Q: What does the starting design look like, and how does it sit?

The target is a tail fiber domain-containing protein from Enterobacterales: IRQEHADRHYFVGGLGNSQFGFYMINKSRTANGTDANAYLQNDGTWVCGGNGSFNDVYIRSDRRSKRNIRKIERALDKLDRIEGVLYEIQVCDRYEQSGGLIAQDVQNVQPELVTVDHNDQSGEPRLRLNYNGVIGMLVEAVKELR

The starting design is an 80-residue minibinder: VQERLEAMSYEEMMAVLRRAMRYIEENLGEKAIGFYNQFRDALESLENGDDNGEFVHIYSAHRLAYFLEKYGLDESFLDQ

This is the structural model for those sequences.
Amino acid sequence: IRQEHADRHYFVGGLGNSQFGFYMINKSRTANGTDANAYLQNDGTWVCGGNGSFNDVYIRSDRRSKRNIRKIERALDKLDRIEGVLYEIQVCDRYEQSGGLIAQDVQNVQPELVTVDHNDQSGEPRLRLNYNGVIGMLVEAVKELR
Amino acid sequence: VQERLEAMSYEEMMAVLRRAMRYIEENLGEKAIGFYNQFRDALESLENGDDNGEFVHIYSAHRLAYFLEKYGLDESFLDQ
């Protein structure tokens, strides 16, 4: 499906050989390329170019879907080497107030929680952080404080 | 730049995509791998005459304009 408007092209469908989704393309160029999109990659990964807004999120976590389960060790020492920070994060052509962790810092202490996205919309590789793993680290750190 | 790219024929767009891919190979390497992969996929779609060709053309124009700005390339890139 394609739709034409004064300011944008709208498309729902396949784009190239690698993805299917929703695309809103400004007719005037922006610094970040496509203003908004959300799509499925061939491996089933859902990608959203902007923020997500959800009433609630359930993450599948059944034991039967997991293997090589091991405890996070020395969690307090690892947390001491990373910082909780505030920052502005880039969204399209602007920056928004946000907060969290820096993926590079977590990579130095628990690399299993960090992956490289070679298909980031910036056109350059970017690191991604699995915050679910950080929650696990916090659980172990609290136990260490007892 | 995006308007000029949108106005190109499919043949002209494919030539620019090939030129951008070569520029990445010669000057940018792995740091621009996301652009390279996207331009390769777009080029294949246009070469094959896929049903989504009009949208691939528009999207490529937008992404190429962003690419040129990001790496400091001016409109003369399109003339080569």
């Amino acid at each position: 499906i394609r739709q034409e408007h004064a300011d944008r092209h709208y498309f729902v469908g396949g784009l190239g050989n690698s993805q299917f989704g929703f695309y809103m393309i400004n007719k005037s160029r922006t610094a970040n390329g496509t203003d908004a999109n959300a799509y499925l990659q061939n491996d089933g990964t859902w990608v959203c170019g902007g923020n997500g807004s959800f009433n609630d999120v359930y993450i599948r976590s059944d034991r039967r879907s997991k293997r090589n389960i091991r405890k996070i060790e020395r969690a307090l020492d690892k947390l001491d080497r990373i910082e909780g920070v505030l920052y502005e994060i880039q969204v399209c052509d602007r920056y928004e107030q946000s907060g969290g962790l820096i993926a590079q810092d977590v990579q130095n202490v628990q690399p299993e929680l960090v992956t490289v996205d070679h298909n980031d919309q910036s056109g350059e590789p970017r690191l991604r952080l699995n915050y679910n793993g950080v929650i696990g680290m916090l659980v172990e750190a609290v136990k260490e404080l007892r | 730049v995006q308007e000029r790219l949108e106005a190109m024929s499919y043949e002209e767009m494919m030539a620019v995509l090939r030129r951008a891919m070569r520029y990445i190979e010669e000057n940018l390497g792995e740091k621009a791998i996301g652009f390279y992969n996207q331009f390769r996929d777009a080029l294949e779609s246009l070469e094959n005459g896929d049903d989504n060709g009009e949208f691939v053309h528009i999207y490529s124009a937008h992404r190429l304009a962003y690419f040129l700005e990001k790496y400091g390339l001016d409109e003369s890139f399109l003339d080569q």

A: All structures and outcomes here are computed, not measured. The binder's helix 4 lies across target strands bearing F11, L15 and I25, while helix 3 meets the target's H118–P125 loop. Helix 1 reaches target N26 and K27.

Q: The first candidate is M14K/H62R/R63P. Binder M14 makes no lasting contact, H62 touches target I25, G33 and T34, and R63 hydrogen-bonds to target Q121's backbone. What happens?

A: Computed binding goes down. R62 forms a salt bridge with target D35 but gives up the histidine's contacts, and P63 loses the hydrogen bond. Proline probably also strains helix 4.

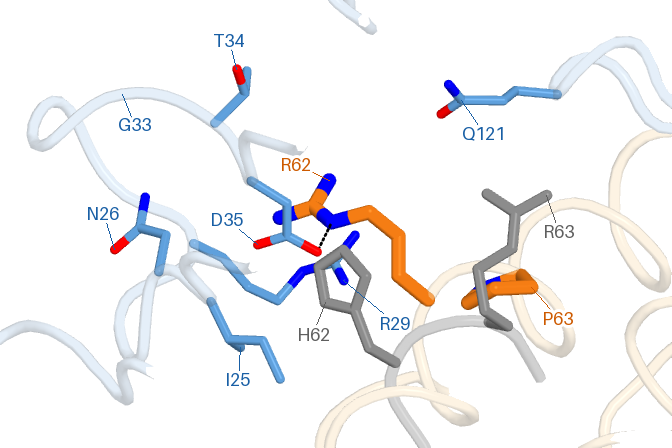
H62R and R63P near target I25, D35 and Q121, with old side chains gray, new ones orange and target residues blue. The close-ups each come from a single predicted structure, whose polar contacts are dashed; the discussion ignores those that don't recur across predictions.

Q: What about N52H/E54D/Y59F/R63H? N52 hydrogen-bonds to target G14's backbone, E54 pairs with target R2, Y59 rests on target L15 and I25, and R63 bonds to target Q121.

A: It is a predicted loss. F59 keeps its packing and adds target Y23, but H52 and H63 disengage and D54 only grazes target R2. The missing polar contacts may be the cost.

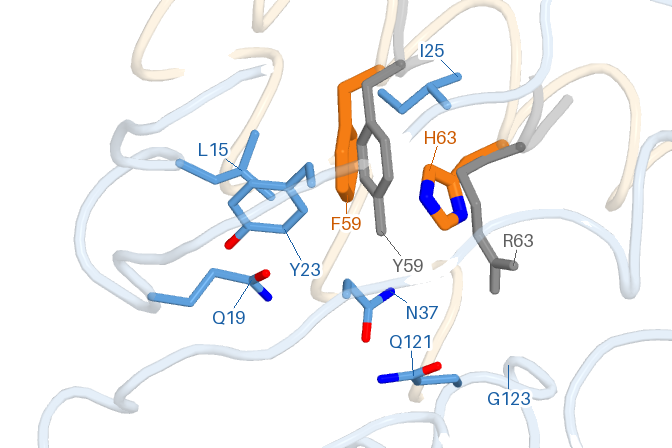
Y59F and R63H with target L15, Y23, I25 and Q121.

Q: And E54Y/A65L/K70R? E54 pairs with target R2, A65 brushes target R29, and K70 lies against target E124, near the like-charged R126.

A: The set is predicted to be harmless, but brings no gain and is not kept. Y54 lies against target R2 and H9, L65 meets target R29, and R70 pairs with target E124. These contacts may offset the lost salt bridge to R2.

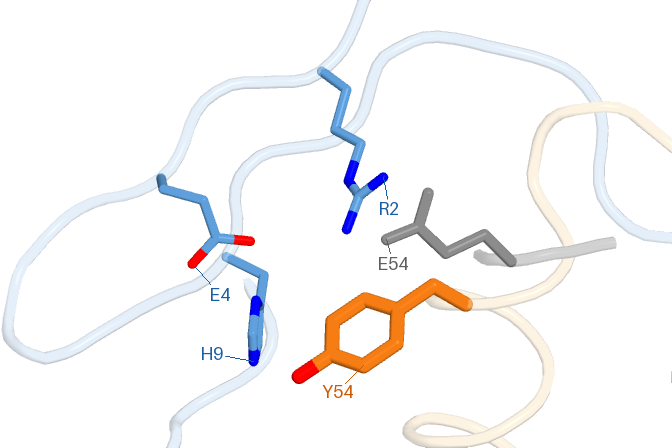
E54Y beside target R2, E4 and H9.

Q: How does A32L/Y66W/K70S fare? A32 skims target G123 and E124, Y66 covers target A31–G33 and S122, and K70 touches target E124.

A: It comes out behind in the prediction. L32 reaches target E124, but S70 lets go of it, and W66 trades the tyrosine's contacts for target R29. Either change in helix 4 could be responsible.

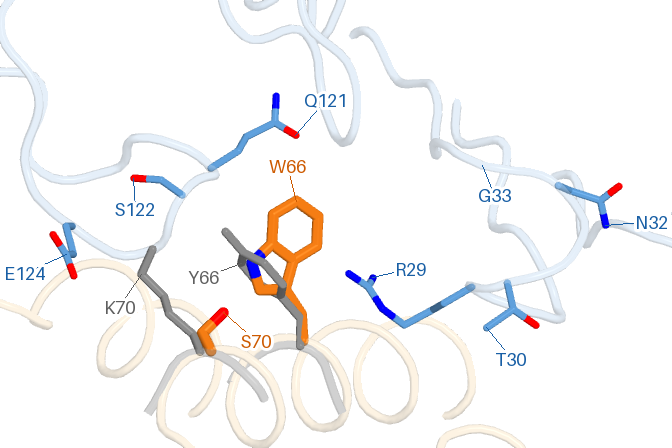
Y66W and K70S with target R29, G33, S122 and E124.

Q: Next is E6Y/G34P/E54V/F55L. E6 grazes target H9, G34 bonds backbone to backbone with target G123, E54 pairs with target R2, and F55 nestles among target F11, L15, Y23 and I25.

A: This is computed to be unfavorable. P34 touches more of the target loop, but proline has no amide hydrogen, and the backbone bond disappears. V54 loses the salt bridge and L55 retains only target F11, probably filling that hydrophobic patch less well.

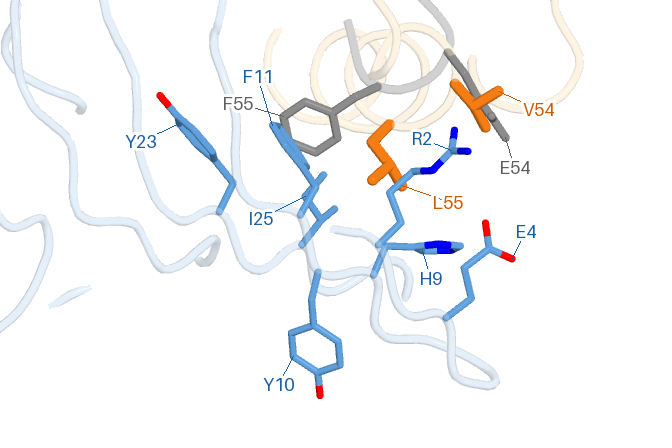
F55L and E54V with target R2, F11, Y23 and I25.

Q: What of G34A/F55W/R63K? These sites hold target G123, the F11 patch and Q121's backbone, respectively.

A: Computed binding falls. A34 adds a backbone bond to target H118, K63 keeps its bond, and W55 retains the patch except for target L15. The contacts do not clearly explain the loss.

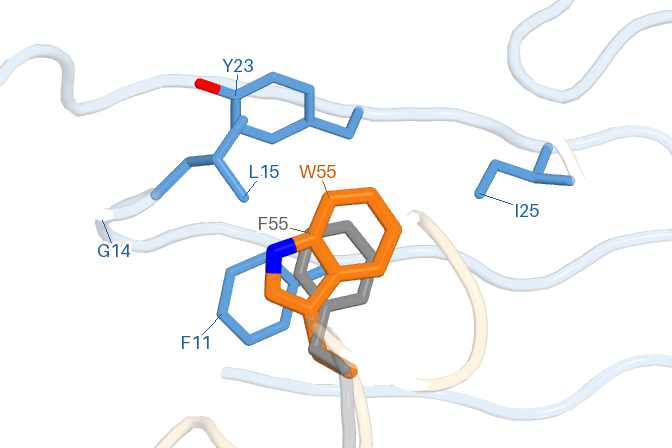
F55W among target F11, L15, Y23 and I25.

Q: How about Q2D/E6K/E54D/K70R? Q2 bonds to the backbone of target N26 and K27, E6 grazes target H9, E54 pairs with target R2, and K70 touches target E124.

A: A predicted gain makes this the running best, with all four substitutions carried forward. D2, D54 and R70 form salt bridges with target R29, R2 and E124, respectively, while K6 brushes target K27 and S28. Helix 3 gains backbone bonds to target G16, N17 and Q121. Charge pairing plausibly helps, though E54D and K70R each appeared earlier without a gain.

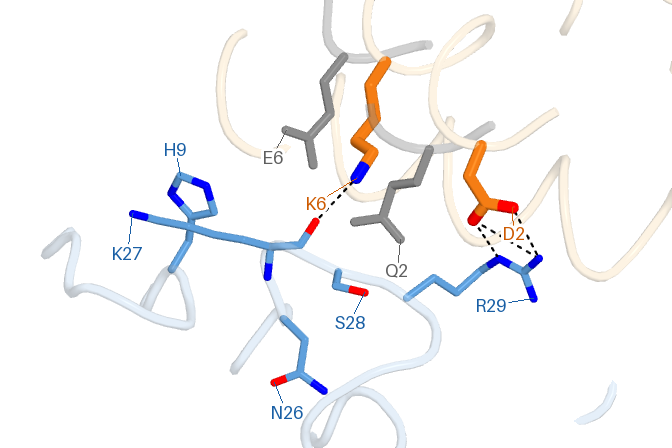
Q2D and E6K near target H9, K27, S28 and R29.

Q: What does D51Y/N52I/Y71N do? In the running best, D51 pairs with target R2, N52 touches target F11 and bonds to G14, and Y71 hydrogen-bonds to target E124.

A: It is predicted to be harmful. Y51 and N71 lose contact, and I52 only skims the target's strands. Greasier side chains in the binder's loop seem a poor trade for polar anchors, and N71 is probably too short to reach.

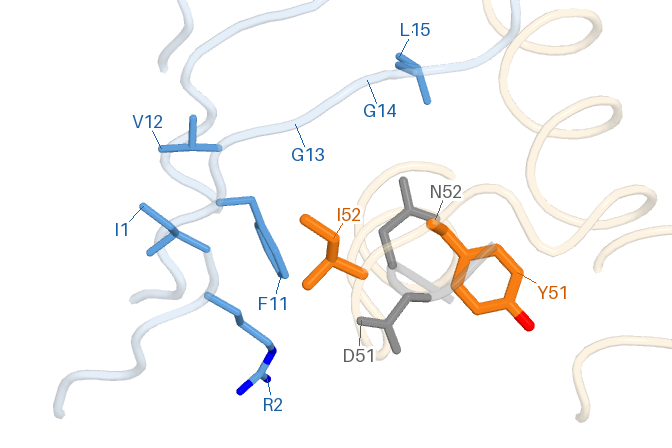
N52I and D51Y with target R2, F11 and G14.

Q: And K6R/Q38L/D54E? K6 brushes target K27 and S28, Q38 bonds to target Q121's backbone, and D54 pairs with target R2.

A: The candidate comes out behind in the prediction. R6 bonds to target K27's backbone and E54 keeps the salt bridge, but L38 swaps its hydrogen bond for contact with target L15. Binder E44 and D51 also lose hydrogen bonds, which may contribute.

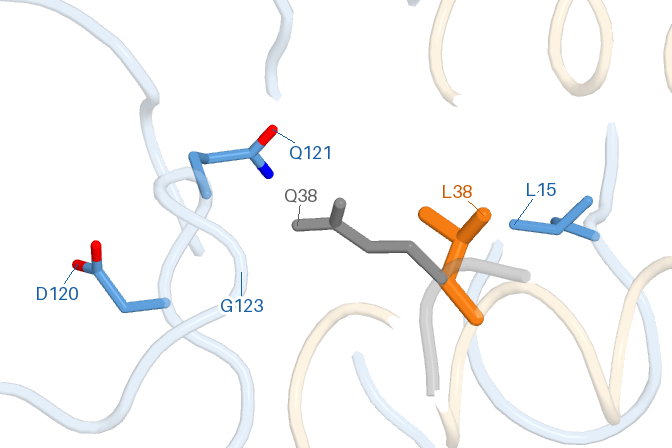
Q38L near target L15 and Q121.

Q: What about I33P/F35N/N37Q? I33 rests on target H118 and P125, F35 lies against target G123 and bonds to its backbone, and N37 bonds to target N119.

A: The predicted loss is large. P33 and N35 keep those contacts, but Q37 loses its bond, as do binder Q38, E44 and S45. Proline may distort helix 3, loosening it along its length.

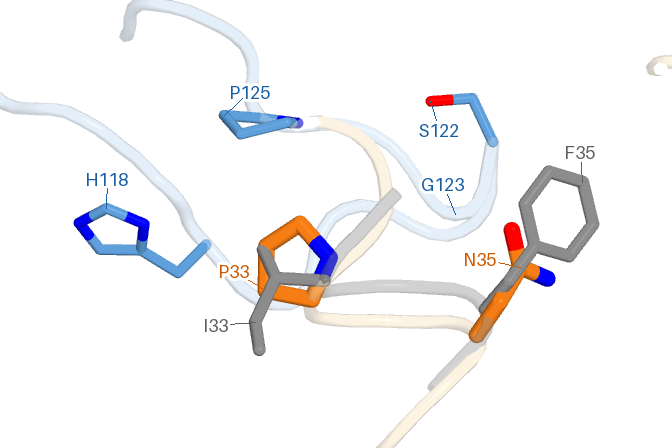
I33P and F35N with target H118, G123 and P125.

Q: How does F35H/R40Q/Y66W do? F35 holds target G123, R40 grazes target S18, and Y66 now leans on target R29.

A: Computed binding goes down. H35 adds a bond to target S122's backbone, W66 stays on target R29, and Q40 loses contact. Binder E44 releases target N17, but no cause stands out.

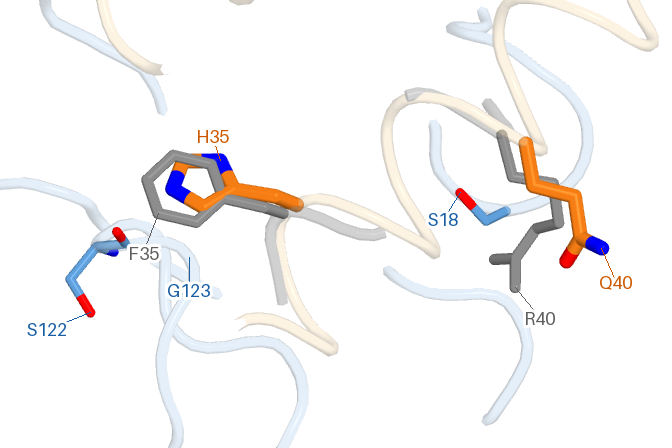
F35H and R40Q near target S18, S122 and G123.

Q: Next comes A32I/F55D/Y66S. A32 skims target G123, F55 sits against target F11, Y23 and I25, and Y66 leans on target R29.

A: This is computed to be strongly unfavorable. D55 pairs with target R2 and bonds to H9, but abandons target Y23 and I25. I32 reaches target E124, while S66 hardly meets R29. Losing aromatic packing and placing a charge by a hydrophobic patch likely outweigh the new bonds.

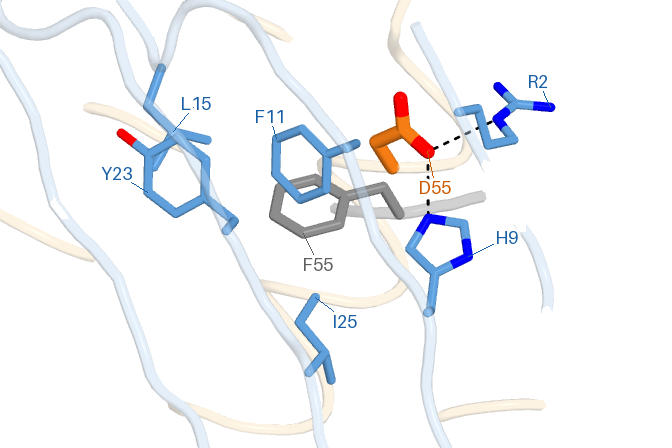
F55D with target R2, H9, F11, Y23 and I25.

Q: And K31E/G34S/Y66W/Y71K? K31 skims target G123–P125, G34 bonds to target G123, Y66 leans on target R29, and Y71 bonds to target E124.

A: Computed binding drops sharply. S34 adds hydrogen bonds to the target loop, and W66 adds target T30. K71 pairs with target E124, but binder R70 loses that pairing. E31 puts an acid near the same glutamate, and S34 may crowd the loop, though neither is tested alone.

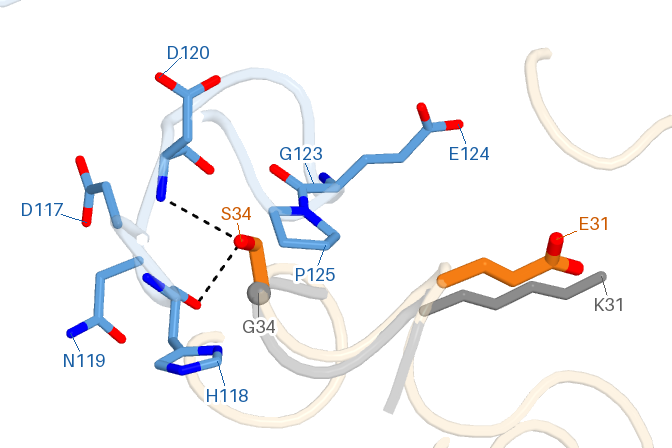
G34S and K31E beside target H118, D120, G123 and E124.

Q: What of G34T/A65Y/E69W/Y71K? G34 bonds to target G123, A65 touches target R29, E69 pairs with that arginine, and Y71 bonds to target E124.

A: It comes out far behind in the prediction, with no trustworthy binding arrangement from which to read contacts. Branched threonine may not fit the glycine's place, and bulky rings could crowd target R29 while removing its charge partner.

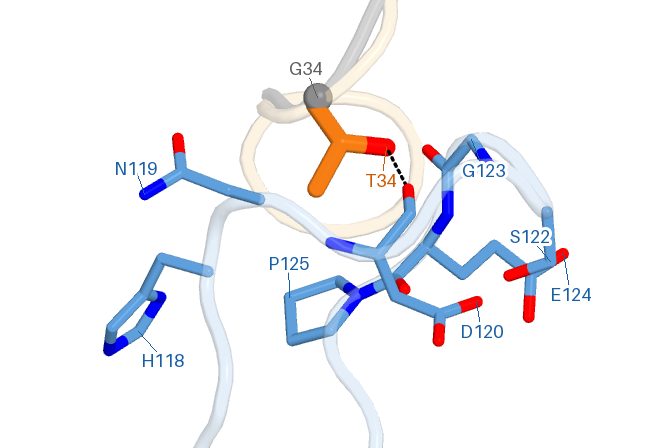
G34T near target H118, N119, G123 and E124.

Q: How about N52H/G53A/F55Y? N52 touches target F11 and bonds to G14, G53 grazes target R2, and F55 sits against target F11, Y23 and I25.

A: These are predicted to be helpful, and all three join the running best. H52 keeps the asparagine's contacts and adds target G13. Y55 shifts onto target R2, H9, Y10 and F11, while binder V56 and Y59 pick up target L15 and I25. Tyrosine may suit this more polar edge, and A53, though off the target, may steady helix 4. N52H also appeared in a predicted loss, so its effect may depend on its neighbors.

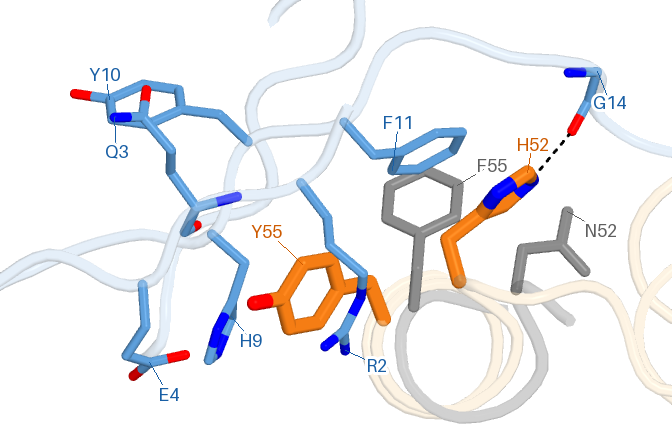
F55Y and N52H with target R2, H9, Y10, F11 and G14.

Q: What does E44D/D54E/Y71H do? E44 touches target G16 and bonds to N17's backbone, D54 pairs with target R2, and Y71 bonds to target E124.

A: The result is a predicted loss. D44 and E54 preserve their contacts, but H71 only brushes target E124. Histidine's shorter reach is a plausible cause.

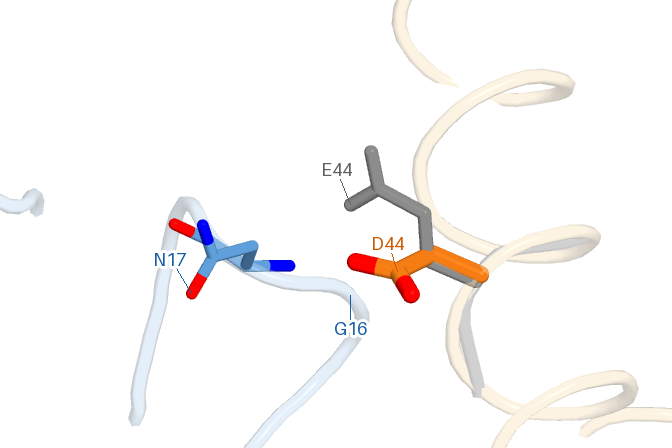
E44D beside target G16 and N17.

Q: And F35L/N37D/I58V/Y66F? F35 holds target S122 and G123, N37 bonds to target N119, I58 rests on target H9 and I25, and Y66 leans on target R29.

A: The set is computed to be unfavorable. V58 keeps its partners, but L35 loses target S122 and the backbone bond, D37 loses its hydrogen bond, and F66 leaves target R29. A looser hold on the target's H118–P125 loop probably contributes.

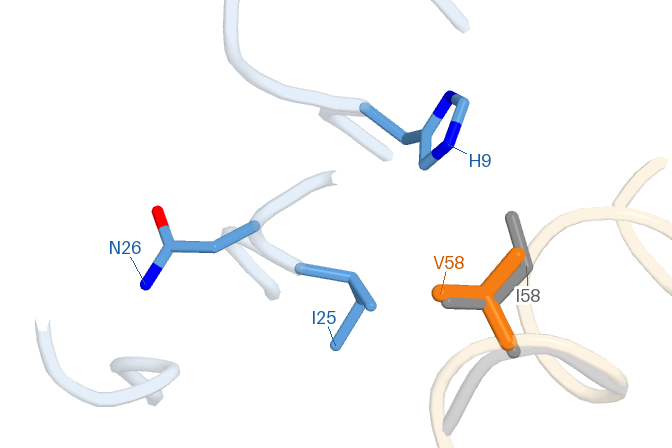
I58V with target H9, I25 and N26.

Q: Which design is best overall?

A: It is the one combining Q2D/E6K/E54D/K70R with N52H/G53A/F55Y, which comes out far ahead of the start in the prediction and has a confidently modelled interface.

Its sequence is: VDERLKAMSYEEMMAVLRRAMRYIEENLGEKAIGFYNQFRDALESLENGDDHADYVHIYSAHRLAYFLERYGLDESFLDQ

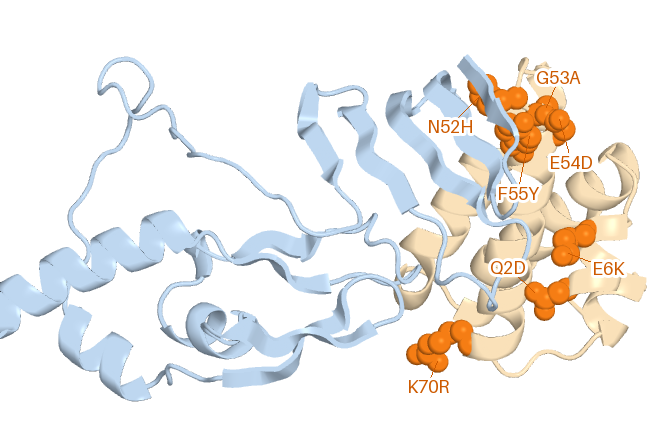
The whole final complex, with the target pale blue, the binder pale orange and side chains that differ from the start as orange spheres.

Q: What does this target want from a binder?

A: The predictions favor a large aromatic at binder position 55, with tyrosine in the best design, and hydrophobic V56, I58 and Y59 covering target L15 and I25. H52 bonds to target G14 alongside. Around this core they favor complementary charges: D2 and E69 for target R29, D54 for target R2, and R70 for target E124, which Y71 also hydrogen-bonds.

At the target's H118–P125 loop, they favor hydrophobic I33 and F35 flanking G34, with N37, Q38 and R63 supplying hydrogen bonds. Binder D41, E44 and S45 anchor target G16–Q19.

They disfavor prolines in the contact helices, a small or acidic residue at 55, and replacing G34, F35, R63, Y66 or Y71. Since substitutions always come in groups, these are patterns rather than isolated effects.